The starting design is a nanobody modelled against a ParB/Sulfiredoxin domain-containing protein from Rhodospirillales. Every structure and binding outcome here comes from computation, not measurement.

Target: MGIRLEERDLLDVAVEHGLKDYPFWAGAERRITDADIDRALAEERLIAPDDNRDPNTPMSAEEHAARVAWLVRHGDFRRMNLVFRNGRLCDGNHRFAACLYAGIERIRCVFMETDTVQAAAAA

Starting nanobody, numbered sequentially along the chain: QVQLQESGGGLVQAGGSLRLSCAASGTTSDIWSMGWYRQAPGKEREFVATIGKPGLENYADSVKGRFTISRDNAKNTVYLQMNSLKPEDTAVYYCAVRQRGSSSIVVRLTYWGQGTQVTVSS

In the binder's CDR1 loop, Trp32 rests on target Leu11 and Gly103. In CDR2, Lys53 pairs with target Asp38, while Pro54 and Leu56 cover target Val72, Phe77, Tyr101 and Ala102. CDR3 lays Ile105 and Val106 near target Lys20 and Leu100, and its arginines form salt bridges with target Asp9, Asp12, Asp34 and Glu105. Each mutant carries replacements in the working design, the best binder so far, and is compared with it.

Is the effect on affinity of changing serine 33 to asparagine, asparagine 58 to glutamine and isoleucine 105 to leucine positive, negative or null?

Prediction: Strongly positive. Two positions without steady contacts now engage the target. Asn33 hydrogen-bonds to target Glu105 and the Gly103 backbone, while the longer Gln58 packs against target Ile104 and bonds to the Glu105 and Arg106 backbone. Leu105 keeps isoleucine's packing and adds a backbone bond to target Lys20. Amides suit exposed backbone, though no single replacement can be credited. This becomes the working design.

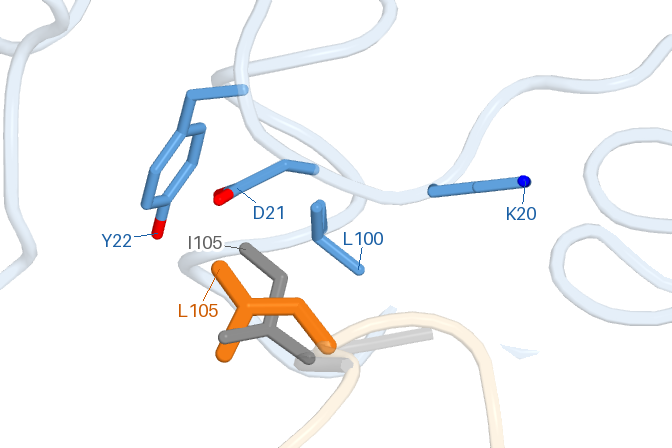
Isoleucine 105 to leucine beside target Lys20, Asp21, Tyr22 and Leu100, with the old side chain gray, the new orange and target residues blue. Here and below, any dashes link polar atoms that lie close in one sampled model; the text counts only contacts that most of the models share.

Would changing glutamine 58 to tyrosine and arginine 98 to asparagine hurt binding?

Prediction: Yes, badly. Tyr58 keeps none of glutamine's contacts. In CDR3, short, neutral Asn98 gives up salt bridges to target Asp9 and Glu105, and Trp32 also loses much of its hold.

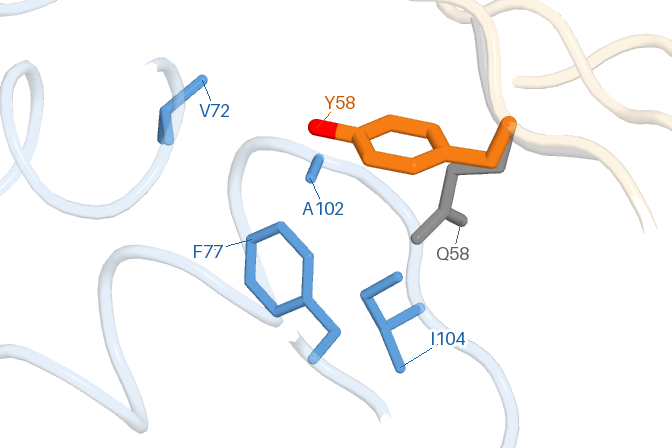
Glutamine 58 to tyrosine near target Phe77 and Ile104, with the old binder laid onto the new pose.

Is the mutant with tryptophan 32 to isoleucine and glutamate 57 to proline a stronger or weaker binder?

Prediction: Much weaker. Tryptophan spans target Leu10, Leu11, Gly103 and Ile104 and hydrogen-bonds to the Leu100 backbone, whereas the smaller isoleucine only grazes the surface. Position 57 makes no steady contact either way, though proline could strain CDR2.

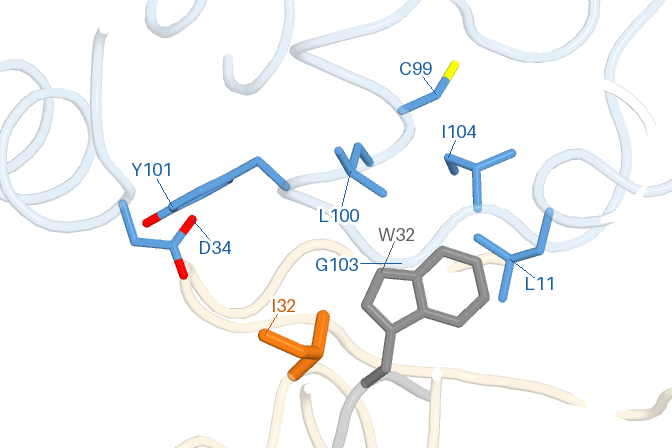
Tryptophan 32 to isoleucine near target Leu11, Leu100, Gly103 and Ile104.

Is tryptophan 32 to isoleucine with leucine 105 to tyrosine worth pursuing?

Prediction: No, it binds worse. Ile32 retains only target Gly103. Tyr105 reaches target Asp34 but loses Leu100 and the Lys20 backbone bond. A second setback with Ile32 suggests that the large ring matters.

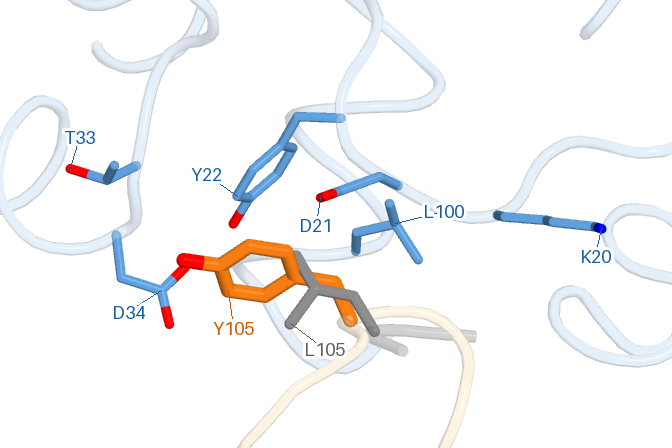
Leucine 105 to tyrosine near target Asp21, Tyr22, Asp34 and Leu100.

Does changing glutamine 58 to histidine and arginine 98 to tyrosine make the binder stickier?

Prediction: No, far less sticky. The mutant cannot be placed reliably, so its contacts are unknown. It gives up the amide that bonds to target backbone and the charge that pairs with target Asp9 and Glu105.

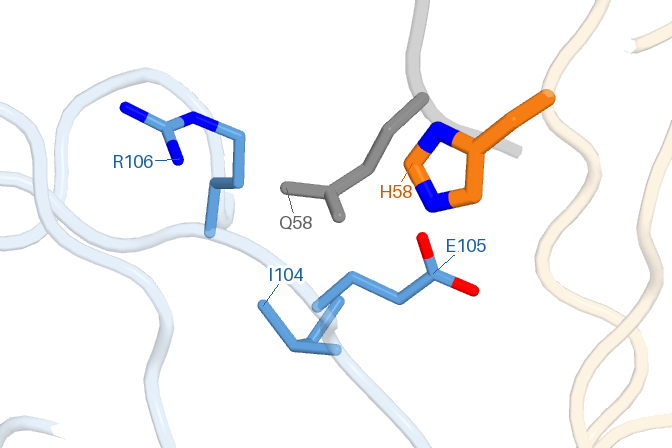
Glutamine 58 to histidine near target Ile104, Glu105 and Arg106.

What effect do lysine 53 to serine and glutamine 58 to asparagine have on affinity?

Prediction: Strongly negative, with no trustworthy pose. Both side chains shorten, which may cost Lys53's packing on target Tyr101 and Ala102 and Gln58's on Ile104.

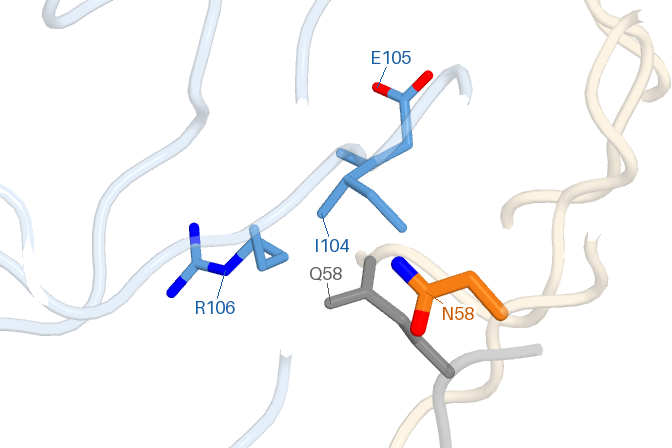
Glutamine 58 to asparagine near target Ile104, Glu105 and Arg106.

Would leucine 56 to asparagine and leucine 105 to phenylalanine hurt binding?

Prediction: No, likely no real effect. Asn56 trades packing on target Phe77 and Ile104 for Ala102 and a bond to the Val72 backbone. Phe105 gains target Ala14 and Phe96 but loses Tyr22 and the Lys20 bond, and Lys53 loses its contacts. Gains and losses may cancel, and the working design stays.

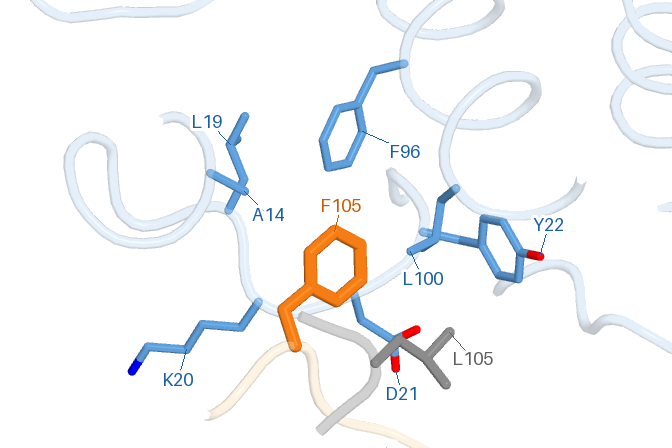
Leucine 105 to phenylalanine near target Ala14, Lys20, Phe96 and Leu100.

Is binding stronger or weaker with lysine 53 to aspartate, glutamine 58 to asparagine and arginine 108 to tyrosine?

Prediction: Much weaker, and the pose is uncertain. The mutant removes two positive charges, including Arg108's pairing with target Asp12, and adds a negative one near an acidic surface. The cause cannot be separated out.

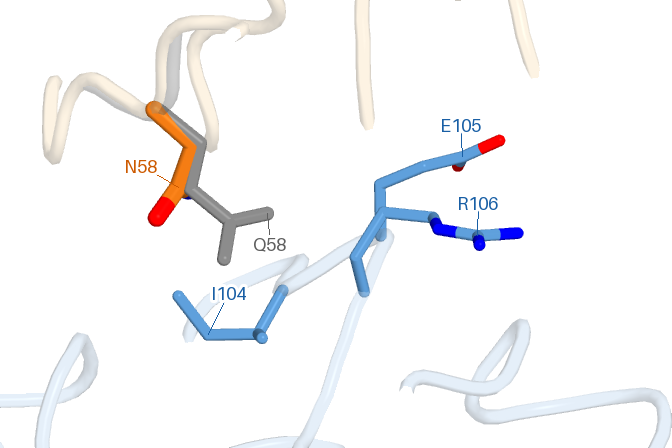
Glutamine 58 to asparagine near target Ile104, Glu105 and Arg106, with the mutant laid onto the earlier pose.

Is changing tryptophan 32 to tyrosine, asparagine 33 to tyrosine and glycine 52 to tyrosine worth pursuing?

Prediction: No, it binds far worse, without a dependable pose. Gly52 lies close to target Ala102 and Gly103, where a ring may not fit, and the contacts of Trp32 and Asn33 are also put at risk.

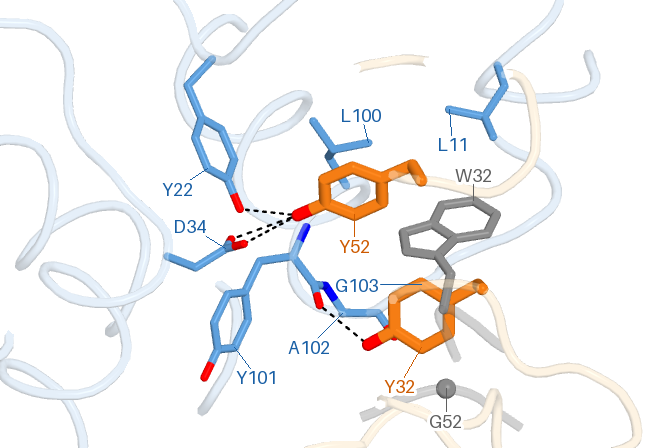
Tryptophan 32 to tyrosine and glycine 52 to tyrosine near target Leu100, Ala102 and Gly103.

Do leucine 56 to valine and arginine 108 to tyrosine make the binder stickier?

Prediction: Yes, stickier. Val56 keeps target Phe77 and Ile104 and adds Ala102. Tyr108 drops the salt bridge to target Asp12 but still covers Leu11, while Trp32 gains packing on Leu100. Better nonpolar fit may outweigh the lost charge pair. Both replacements enter the working design.

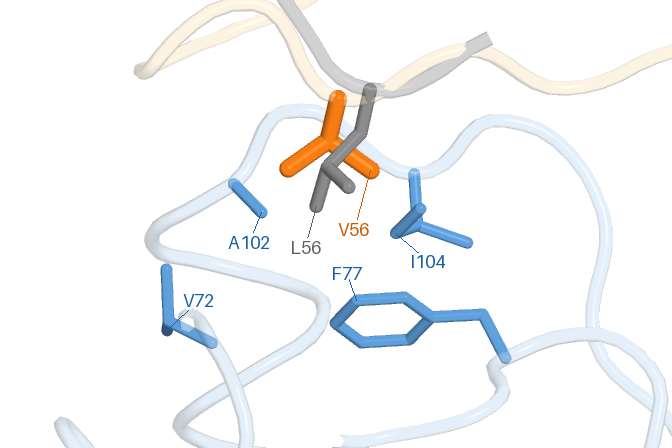
Leucine 56 to valine near target Val72, Phe77, Ala102 and Ile104.

Is the effect of aspartate 30 to glycine and proline 54 to isoleucine positive, negative or null?

Prediction: Positive. Pro54 touches target Val72, whereas Ile54 lies against Tyr101 and Ala102, a plausible home for a branched hydrophobic group. Position 30 has no steady contact before or after, but shedding its negative charge could contribute. Both are carried forward.

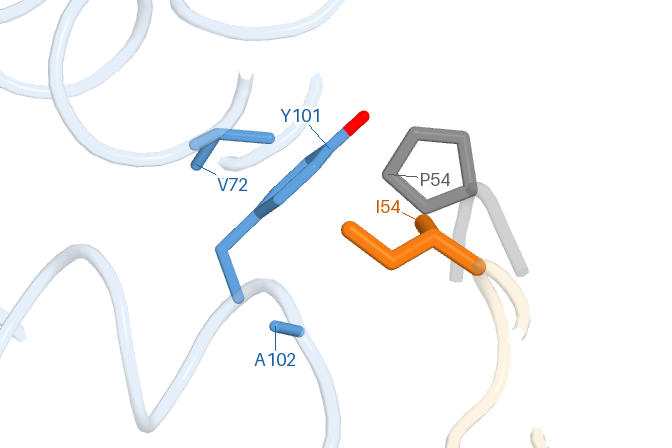
Proline 54 to isoleucine near target Val72, Tyr101 and Ala102.

Would serine 29 to aspartate, glutamine 58 to asparagine and serine 102 to glycine hurt binding?

Prediction: Yes. Asn58 preserves the backbone hydrogen bonds but loses packing on target Ile104 and Arg106, suggesting that glutamine's extra carbon is useful. The other two positions have no steady contact in either form.

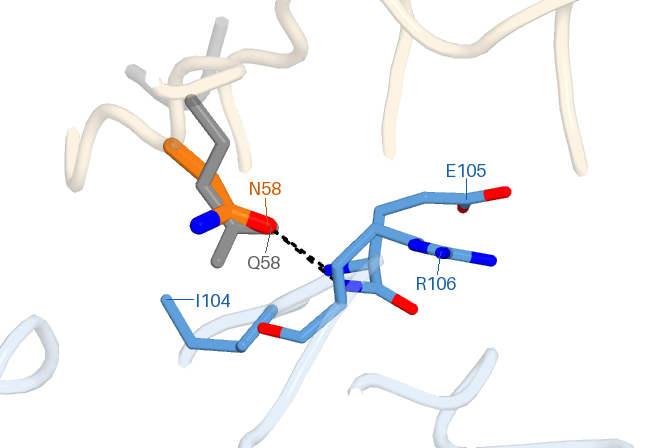
Glutamine 58 to asparagine beside target Ile104, Glu105 and Arg106.

Is the mutant with lysine 53 to aspartate and glutamine 58 to asparagine stronger or weaker?

Prediction: Much weaker. In the working design, Lys53 pairs with target Asp34, packs against Tyr101 and shares a backbone bond with Ala102. Asp53 does none of this and may be repelled. Asn58 again loses its packing.

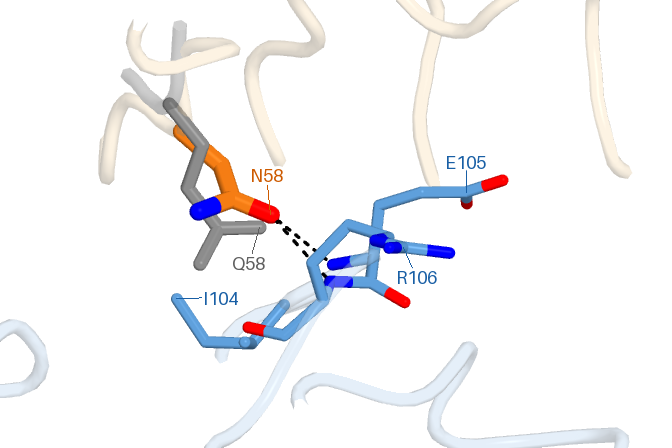
Glutamine 58 to asparagine, shown with target Ile104, Glu105 and Arg106.

Is tryptophan 32 to isoleucine with glutamate 57 to proline worth pursuing in the current working design?

Prediction: No, it binds far worse. Tryptophan's broad footprint shrinks to target Gly103 alone, and isoleucine has no ring NH to offer the Leu100 backbone. Pro57 stays out of contact, while Lys53 loses its bond to target Ala102.

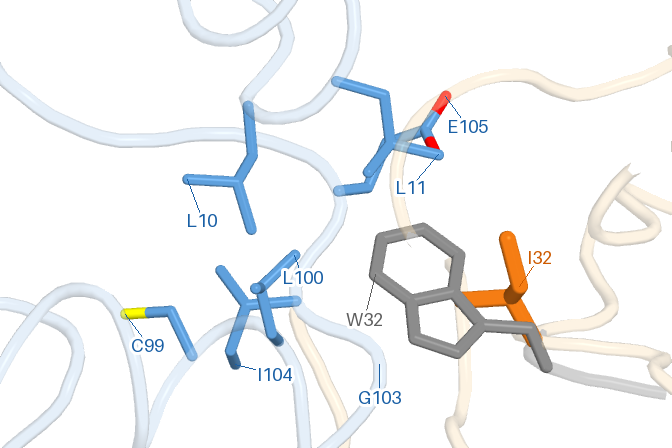
Tryptophan 32 to isoleucine near target Leu10, Leu11, Leu100 and Gly103.

Do glutamine 58 to asparagine, serine 103 to valine and leucine 109 to threonine make the binder stickier?

Prediction: No, far less sticky. Asn58 loses packing on target Ile104 and Arg106, and Lys53 loses its backbone bond. Neither CDR3 position touches the target steadily, and a few contacts appear elsewhere, so contacts do not explain the size of the drop.

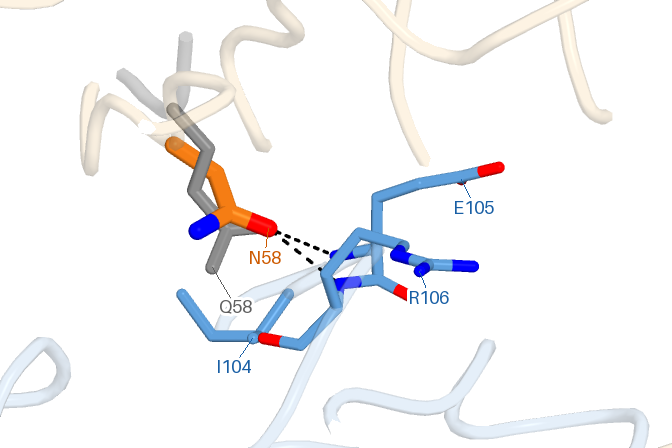
Glutamine 58 to asparagine alongside target Ile104, Glu105 and Arg106.

How do asparagine 33 to glutamine and threonine 50 to asparagine affect affinity?

Prediction: The effect is strongly negative. Gln33 adds a bond to the target's Ile104 backbone, and Asn50 one to Gly103, yet Trp32 loses target Leu10 and Arg98 its packing on Glu105. The contacts do not clearly account for this, though the larger side chains may crowd the site.

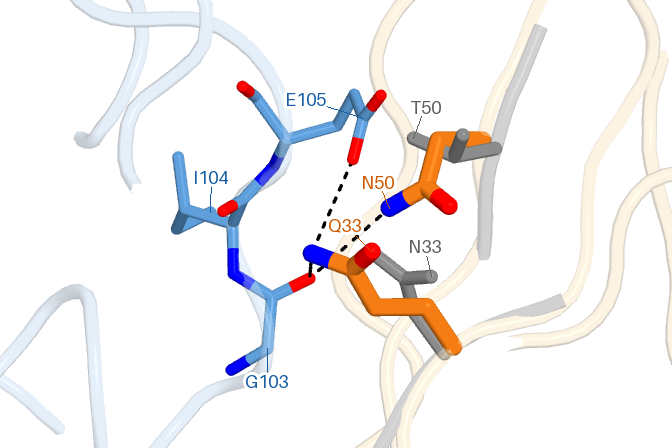
Asparagine 33 to glutamine and threonine 50 to asparagine near target Gly103, Ile104 and Glu105.

The best design carries Gly30, Asn33, Ile54, Val56, Gln58, Leu105 and Tyr108. It has a confidently modelled interface and is predicted to bind far better than the start.

Final nanobody: QVQLQESGGGLVQAGGSLRLSCAASGTTSGIWNMGWYRQAPGKEREFVATIGKIGVEQYADSVKGRFTISRDNAKNTVYLQMNSLKPEDTAVYYCAVRQRGSSSLVVYLTYWGQGTQVTVSS

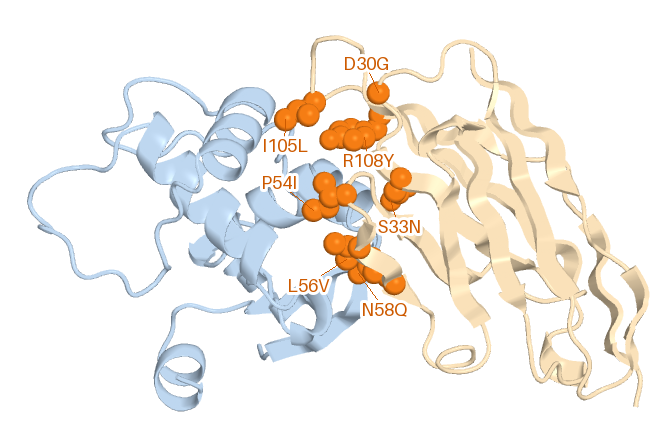
The final complex, target pale blue and binder pale orange, with side chains that differ from the start as orange spheres.

The predictions favor a binder that grips the target's stretch from Leu100 to Arg106, although every replacement was assessed alongside others. They favor tryptophan at binder position 32 to span target Leu10, Leu11 and Leu100, asparagine at 33 for Gly103 and Glu105, and glutamine at 58 for both backbone bonding and packing. Lys53 and Arg98 supply positive charge for target Asp34 and Glu105. Branched hydrophobic residues at 54 and 56 suit the target patch formed by Phe77, Tyr101, Ala102 and Ile104, and tyrosine at 108 can cover Leu11.

The predictions disfavor mutants that shrink binder position 32, shorten 58 or put a ring there, remove the positive charge at 53 or 98, or add bulk around 33, 50 and 52. Extra hydrogen bonds alone do not ensure a better predicted binder.